# Substitutions in a nanobody against quinol monooxygenase YgiN

The starting design is a 122-residue nanobody that sits against helices and strands of YgiN, a quinol monooxygenase from Alphaproteobacteria. All the structures and binding effects described here are computed, and none of these binders has been made or tested.

Target sequence: MSKARLLVELDVIPDQADAFVAMFLSEFVSRSRTEDGCEQYELWRDPANPAKMTIIEVWRDQAALDVHLSQSWFGDWAPKMEAMQATPLVVRALASVED

Starting nanobody: EVQLVESGGGLVQPGGSLRLSCAASGFTSGFGWDSWVRQAPGKGLEWVADIHGLYGITYYVDSVKGRFTISRDNAKKSLYLQMNSLRAEDTAVYYCARSKGAARDNPGSGHRGQGTLVTVSS

Here is the predicted structure of the unmutated complex.
């Protein structure tokens, strides 16, 4: 079974970083974790620079990730997320060496 | 209502290159999927490439991997397909599409204009 594993990196506008965390936990993390096939969904931040953040995602397979990326609520919140970003998302798709 | 206008097609020799453009009229959000699909003469629509509006993740049909590159310029509200090492089987009308779901799952979701013809012939 080939899991979809992502590291999604972004910089948030520094004076909006705490608001971003609150919004992201409330609207993205809570919903994503209820989706079929979501195995891990977390927001981590660099303790030396709290505006630099990484989303950690693991999905059962590519189909589960595709459903996540197409959710309508995702579209409701993406513009607000983009407004708080200093940089575009940088997505790294990875495979575990144990897959 | 968003309208999509494809351009950049033409006649090219095998091995050649073309860059297709897709301009979106009106405001569009940065989420969902942007895609290129194509239709060869007498054939159905074939999905070519997807790019996710927020994540920027790209996917390609196997027959074009390593030769085609989908990209997006959010400031210009434009989608591109760079096509290199073109082959006769790439001959088709190319359409851009914007959809909630990825075009690889449903290549038949609407056309946003007339498309742009790419002919690869010696």
């Amino acid at each position: 079974m080939s899991k979809a594993r992502l590291l999604v990196e972004l910089d948030v506008i520094p004076d909006q970083a705490d608001a971003f965390v609150a919004m992201f936990l409330s609207e993205f993390v809570s919903r994503s974790r209820t989706e079929d096939g979501c195995e891990q969904y977390e927001l981590w931040r660099d303790p030396a620079n709290p505006a630099k953040m990484t989303i950690i995602e693991v999905w059962r397979d590519q189909a589960a990730l595709d459903v996540h990326l197409s959710q309508s609520w995702f579209g409701d919140w993406a513009p607000k997320m983009e407004a708080m970003q200093a940089t575009p998302l940088v997505v790294r798709a990875l495979a575990s060496v144990e897959d | 209502e968003v309208q999509l206008v494809e351009s950049g097609g033409g006649l090219v020799q095998p091995g050649g290159s073309l860059r297709l453009s897709c301009a979106a009229s009106g405001f569009t959000s940065g989420f969902g999927w942007d895609s290129w699909v194509r239709q060869a003469p007498g054939k159905g629509l074939e999905w070519v490439a997807d790019i996710h509006g927020l994540y920027g993740i790209t996917y390609y049909v196997d027959s074009v991997k390593g030769r085609f590159t989908i990209s997006r310029d959010n400031a210009k509200k434009s989608l591109y397909l760079q096509m290199n090492s073109l082959r006769a089987e790439d001959t088709a009308v190319y359409y851009c599409a914007r959809s909630k779901g990825a075009a690889r799952d449903n290549p038949g979701s609407g056309h946003r204009g007339q498309g742009t013809l790419v002919t690869v012939s010696s």

Residues are numbered sequentially along each chain, not by an antibody scheme. Of the nanobody's binding loops, CDR2 makes the broadest contact, setting L54, Y55 and I57 against a mostly hydrophobic patch. In CDR1, W33 lies against target L69 and hydrogen-bonds to target S70, while CDR3 meets the target's polar D66, S70 and S72. Each variant is made from, and compared with, the current lead, meaning the best design so far.

## Y55->N

Binder Y55 nestles among target L6, V8, L69, F74, L89 and V91 and hydrogen-bonds to target E57. What verdict describes the predicted effect of asparagine here?

Decline, and a large one. The variant cannot be placed reliably on the target. A short polar side chain probably cannot replace the ring's hydrophobic contacts.

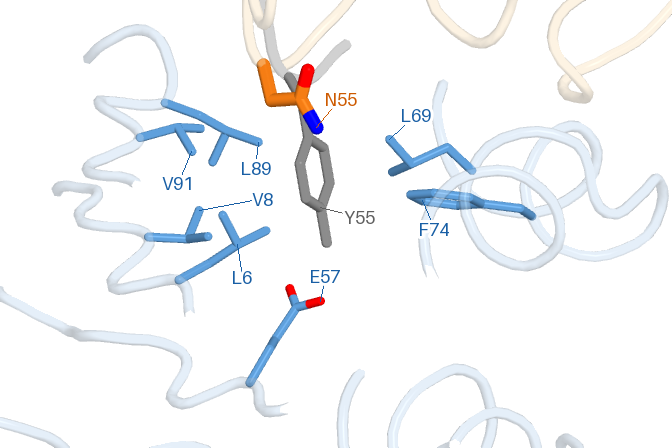
Y55->N laid onto the earlier pose near target E57, L69 and F74, with the old side chain gray, the new one orange and target residues blue. In every panel, a dashed line is a polar contact in that particular model; only those that persist from model to model count as bonds in the text.

## K100->N

Binder K100 rests against target S72, and its backbone hydrogen-bonds to target S70. With asparagine here, does the nanobody still hold on as well?

Yes, about as well in the prediction. N100 only grazes those serines, while binder F31 gains contact with target P79. The lysine side chain seems dispensable.

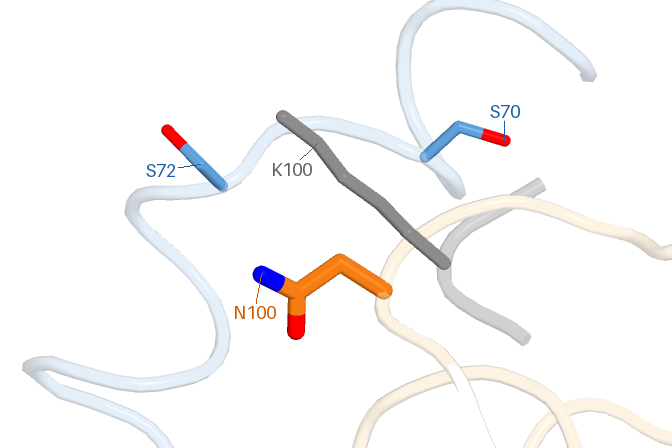
K100->N beside target S70 and S72.

## R104->L

Binder R104, in CDR3, forms a salt bridge with target D66. What does leucine in its place do to binding?

It weakens predicted binding, and no dependable pose emerges. A plausible cost is putting a nonpolar group beside a carboxylate, which prefers water or a polar partner.

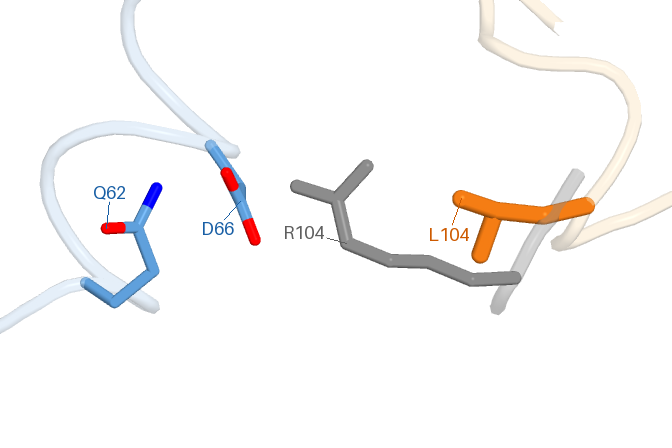
R104->L with target Q62 and D66.

## Y55->D

This substitution puts aspartate where binder Y55 spans the hydrophobic patch and bonds to target E57. What is the predicted change in binding?

None, or nearly so, although the pose shifts. D55 hydrogen-bonds to target Q62 and lies near the like charge of target D66. Binder S29 and G30 gain hydrogen bonds to target E82, and binder F31 meets target L89, while binder W33, L54 and Y59 each lose a contact. The new arrangement may offset the missing ring, so this does not show that aspartate suits the patch. The current lead keeps tyrosine.

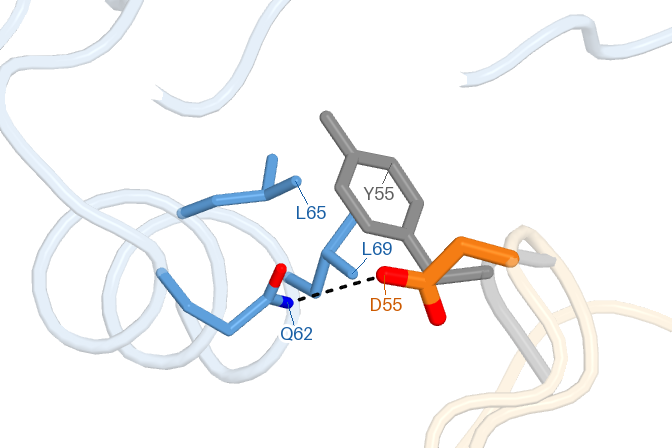
Y55->D with target Q62, L65 and L69, the old binder laid onto the new pose.

## F31->Q

Binder F31, in CDR1, leans on target G75. Does a variant with glutamine here keep its grip?

Yes, the modelled grip is about the same. Q31 still meets G75, and binder S29 gains a hydrogen bond to target E82. This contact apparently needs no aromatic ring.

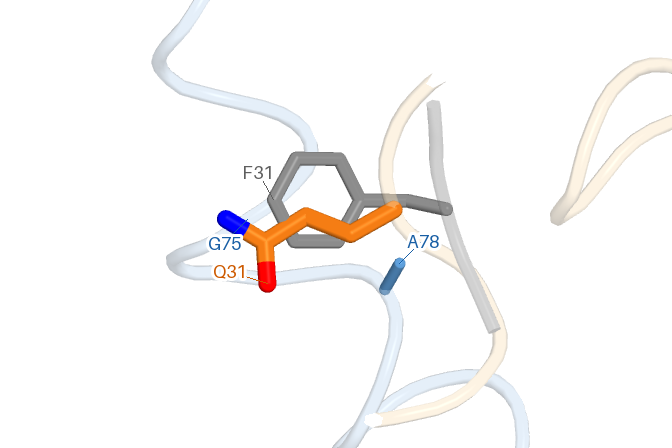
F31->Q beside target G75 and A78.

## R104->Q

Glutamine replaces binder R104, the salt-bridge partner of target D66. What does that do to binding?

Nothing notable; predicted binding holds steady, though Q104 makes no lasting target contact. Since leucine fares worse, polarity may matter more here than the salt bridge itself.

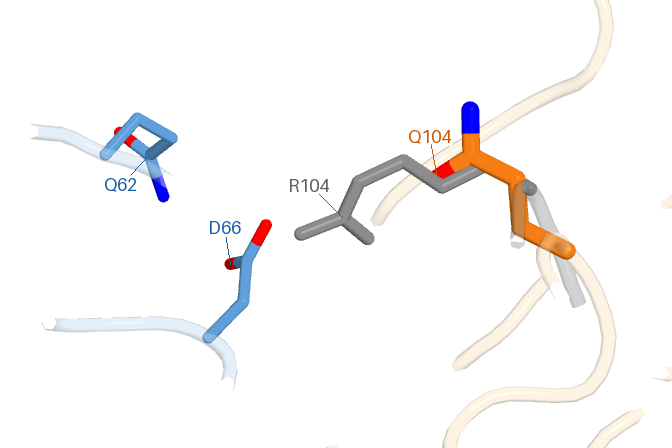
R104->Q with target Q62 and D66.

## K100->L

Leucine replaces binder K100, which touches target S72 and bonds through its backbone to target S70. Which word sums up the predicted effect?

Negligible. L100 keeps the contact with S72 but loses the hydrogen bond, suggesting that neither this bond nor the charge contributes much.

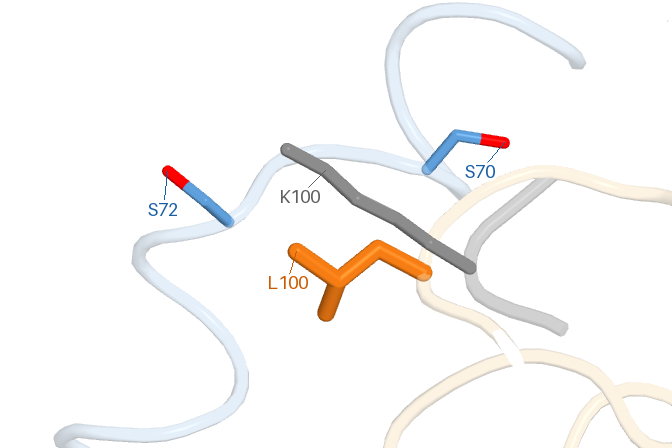
K100->L beside target S70 and S72.

## G101->T

Binder G101 only brushes target S70. Does the nanobody hold on as well with threonine there?

Yes, it is predicted to do about equally well. T101 is just as marginal to S70, so the added side chain seems to find little to engage.

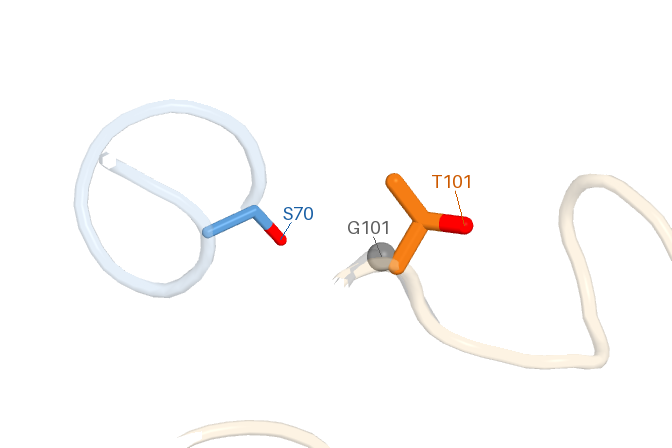
G101->T near target S70.

## A102->P

Binder A102, in CDR3, also makes only glancing contact with target S70. What does proline do to binding?

It greatly strengthens predicted binding, and this variant becomes the current lead. P102 merely skims target D66 and S70; binder F31 gains contact with target P79, and binder K100 fits less closely against target S72. These small changes do not explain the gain. Proline restricts the backbone and may hold the loop in a suitable shape.

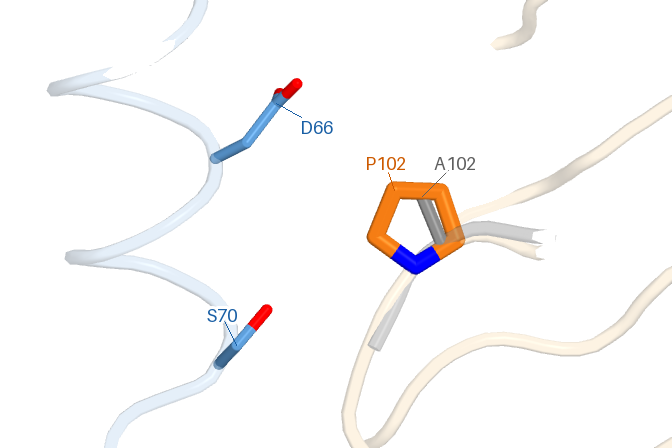
A102->P near target D66 and S70.

## K100->S

In the current lead, binder K100 hydrogen-bonds to target S72 and, through its backbone, to target S70. What effect is serine predicted to have?

None to speak of. S100 keeps only the backbone bond, which requires no particular side chain. Lysine stays in the current lead.

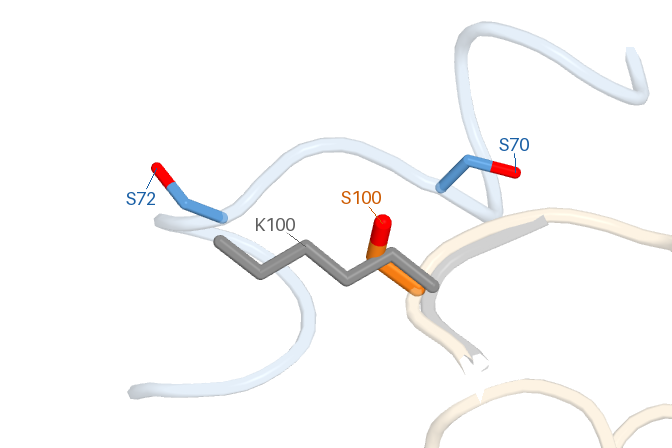
K100->S beside target S70 and S72.

## Y59->L

Binder Y59, in CDR2, lies against target Q62 and D66 and hydrogen-bonds to both. Does the leucine variant hold on as well?

No, it is predicted to hold on far less well. L59 has no persistent contact with the target. Shorter and lacking a hydroxyl, leucine probably can neither reach nor bond with this polar face of the helix.

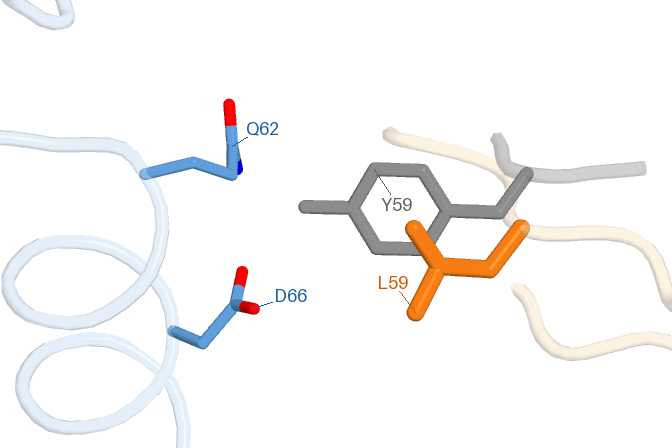
Y59->L with target Q62 and D66.

## Y55->G and P102->K

Glycine replaces binder Y55 in the hydrophobic patch, and lysine replaces binder P102 at the fringe of target D66 and S70. What does the pair do to binding?

It sharply weakens predicted binding. The nanobody takes a different pose, with G55 just grazing target V91 and K102 hydrogen-bonding to target S70. Losing the ring and loosening CDR3 could both hurt, but their shares cannot be separated.

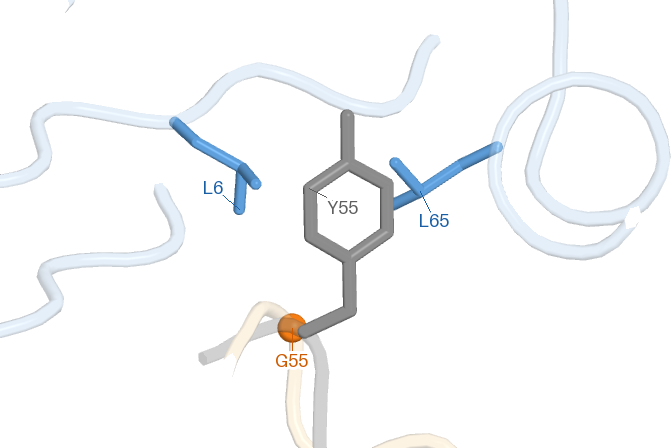
Y55->G with target L6 and L65, the old binder laid onto the new pose.

## L54->V

Binder L54 contacts target F74, A78, E82 and L89. What verdict describes the predicted consequence of valine?

Improvement, and V54 joins P102 in the current lead. Valine keeps only the contacts with F74 and A78, while binder F31 moves from target A78, P79 and E82 to target S70, F74 and G75. A shorter hydrophobic side chain may let the loops settle more comfortably against the helix.

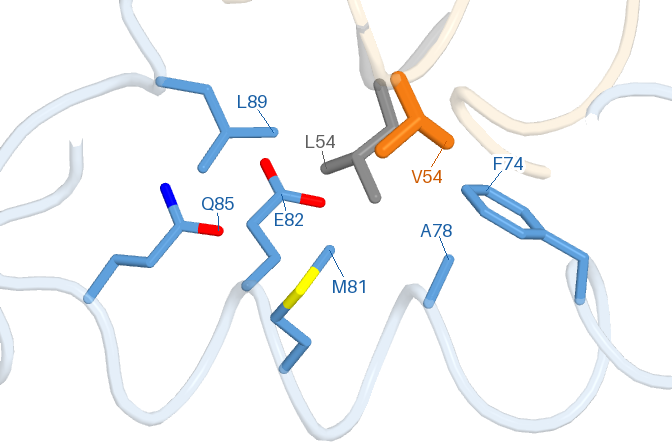
L54->V among target F74, A78, M81, E82 and L89.

## G32->L

Binder G32, in CDR1, has no regular contact with the target. With leucine there, is the hold as good as before?

Yes, and the predicted hold is even better, so L32 is carried forward. It covers target S70, F74 and G75, taking over from binder F31, and binder S29 gains a hydrogen bond to target D76. Leucine probably fits this surface better than the neighbouring ring does.

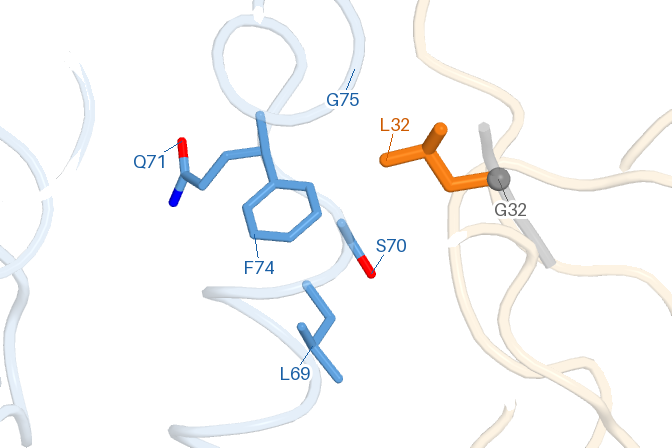
G32->L with target L69, S70, F74 and G75.

## F31->D and G53->T

Neither binder F31 nor binder G53 now touches the target consistently. What do aspartate at 31 and threonine at 53 do to binding?

Together they strengthen predicted binding, and both enter the current lead. Neither new residue makes a lasting target contact, and the bond from binder S29 to target D76 is lost, so contacts offer no explanation. Effects on loop shape or solvation are possible, but neither substitution can be credited alone.

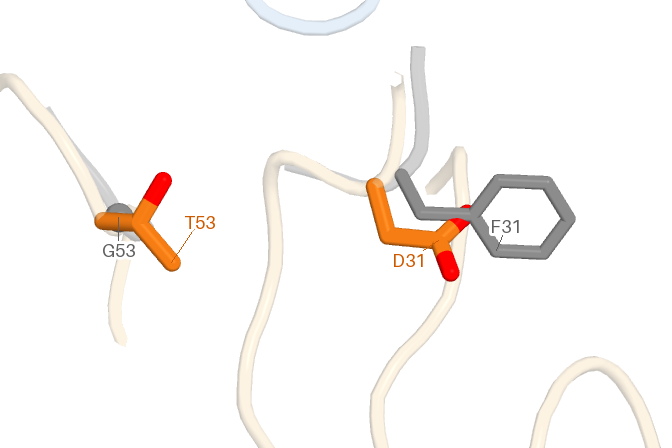
F31->D and G53->T, with no target residue close enough to be drawn.

## Y55->V and R104->A

Binder Y55 fills the hydrophobic patch and bonds to target E57, while binder R104 pairs with target D66. What is predicted when they become valine and alanine?

Decline. V55 still touches target L69, F74 and V91, but not L6, V8, E57 or L89, and A104 finds no stable partner. Binder I57 loses target V91, although binder Y59 regains contact with target D66. An underfilled patch is a plausible cause, but alanine may contribute too.

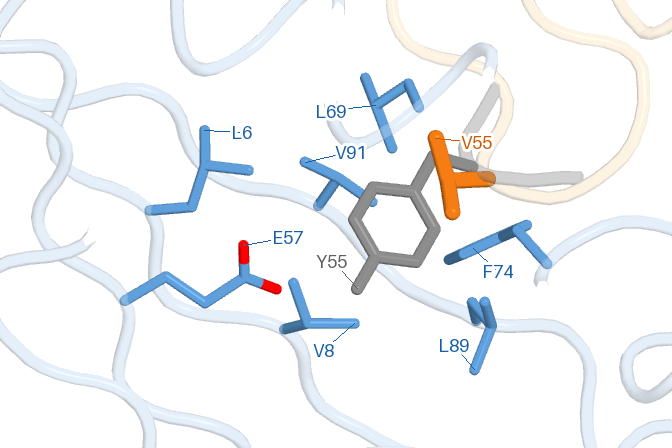
Y55->V among target L6, V8, E57, L69, F74, L89 and V91.

## D34->M

Binder D34, in CDR1, makes no sustained contact with the target. Does the methionine variant hold on as well?

Yes, about as well by prediction, and the current lead is unchanged. M34 also stays out of the interface. Binder S29 and Y59 gain hydrogen bonds to target D76 and D66 respectively, apparently with little net benefit.

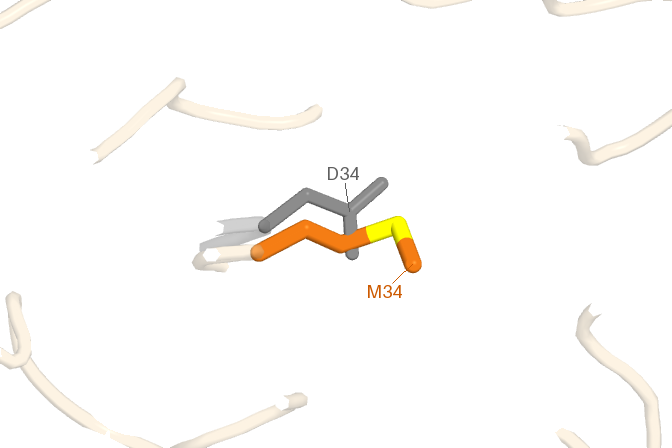
D34->M, with no target residue near enough to be drawn.

## H52->L and P102->H

Binder H52 touches target L69 and F74 and hydrogen-bonds to the L69 backbone, while binder P102 now rests on target D66. What do leucine at 52 and histidine at 102 do to binding?

They weaken predicted binding severely, leaving no trustworthy pose. Leucine's side chain cannot make the hydrogen bond, and histidine lacks proline's rigidity; either or both could be responsible.

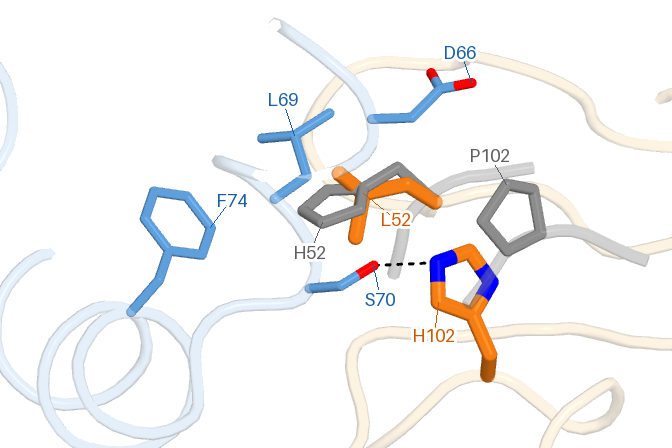
H52->L and P102->H with target D66, L69, S70 and F74.

## Y55->R

Arginine replaces binder Y55, which bonds to target E57 amid the hydrophobic patch. Which word captures the predicted consequence?

Decline, a steep one. R55 forms a salt bridge with E57, hydrogen-bonds to target H68 and still touches target L69 and F74, but gives up target L6, V8, L89 and V91. Binder I57 picks up target L6, while binder L32, K100 and P102 each lose a contact. The salt bridge probably cannot repay the lost packing and the cost of bringing a charge into nonpolar surroundings.

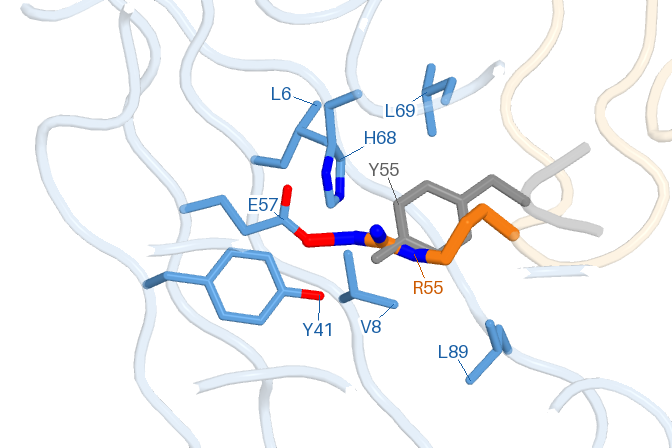
Y55->R among target L6, V8, Y41, E57, H68, L69 and L89.

## The final design

The best design overall carries F31->D, G32->L, G53->T, L54->V and A102->P, and is predicted to bind far better than the start, with a confidently modelled interface.

Final nanobody: EVQLVESGGGLVQPGGSLRLSCAASGFTSGDLWDSWVRQAPGKGLEWVADIHTVYGITYYVDSVKGRFTISRDNAKKSLYLQMNSLRAEDTAVYYCARSKGPARDNPGSGHRGQGTLVTVSS

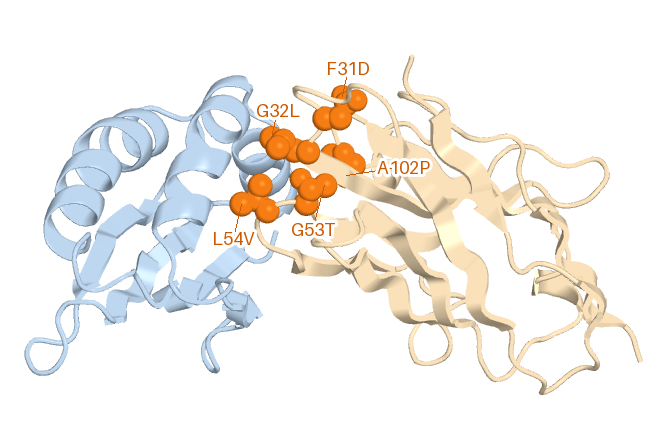
The whole final complex, with the target pale blue, the binder pale orange and the side chains that differ from the start as orange spheres.

## What this target wants from a binder

The predictions favor an interface built around CDR2. Tyrosine at binder position 55 combines broad hydrophobic contact with a hydrogen bond to target E57, and tyrosine at 59 reaches the polar helix face at target Q62. Binder W33 and H52 add packing and hydrogen bonds around target L69 and S70, though neither is varied alone.

Around target F74, the predictions favor aliphatic side chains: a compact valine at binder position 54 and leucine at 32. They also favor proline at 102, perhaps for loop shape, and binder D31 with T53 as a pair. Binder position 104 accepts arginine or glutamine near target D66, and position 100 tolerates varied side chains.

The substitutions to avoid, by these predictions, are leucine at binder position 59 or 104, asparagine or arginine at 55, and the pairs that shrink Y55 or replace H52 alongside a CDR3 change. Only aspartate roughly matches tyrosine at 55, and it does so in a shifted pose.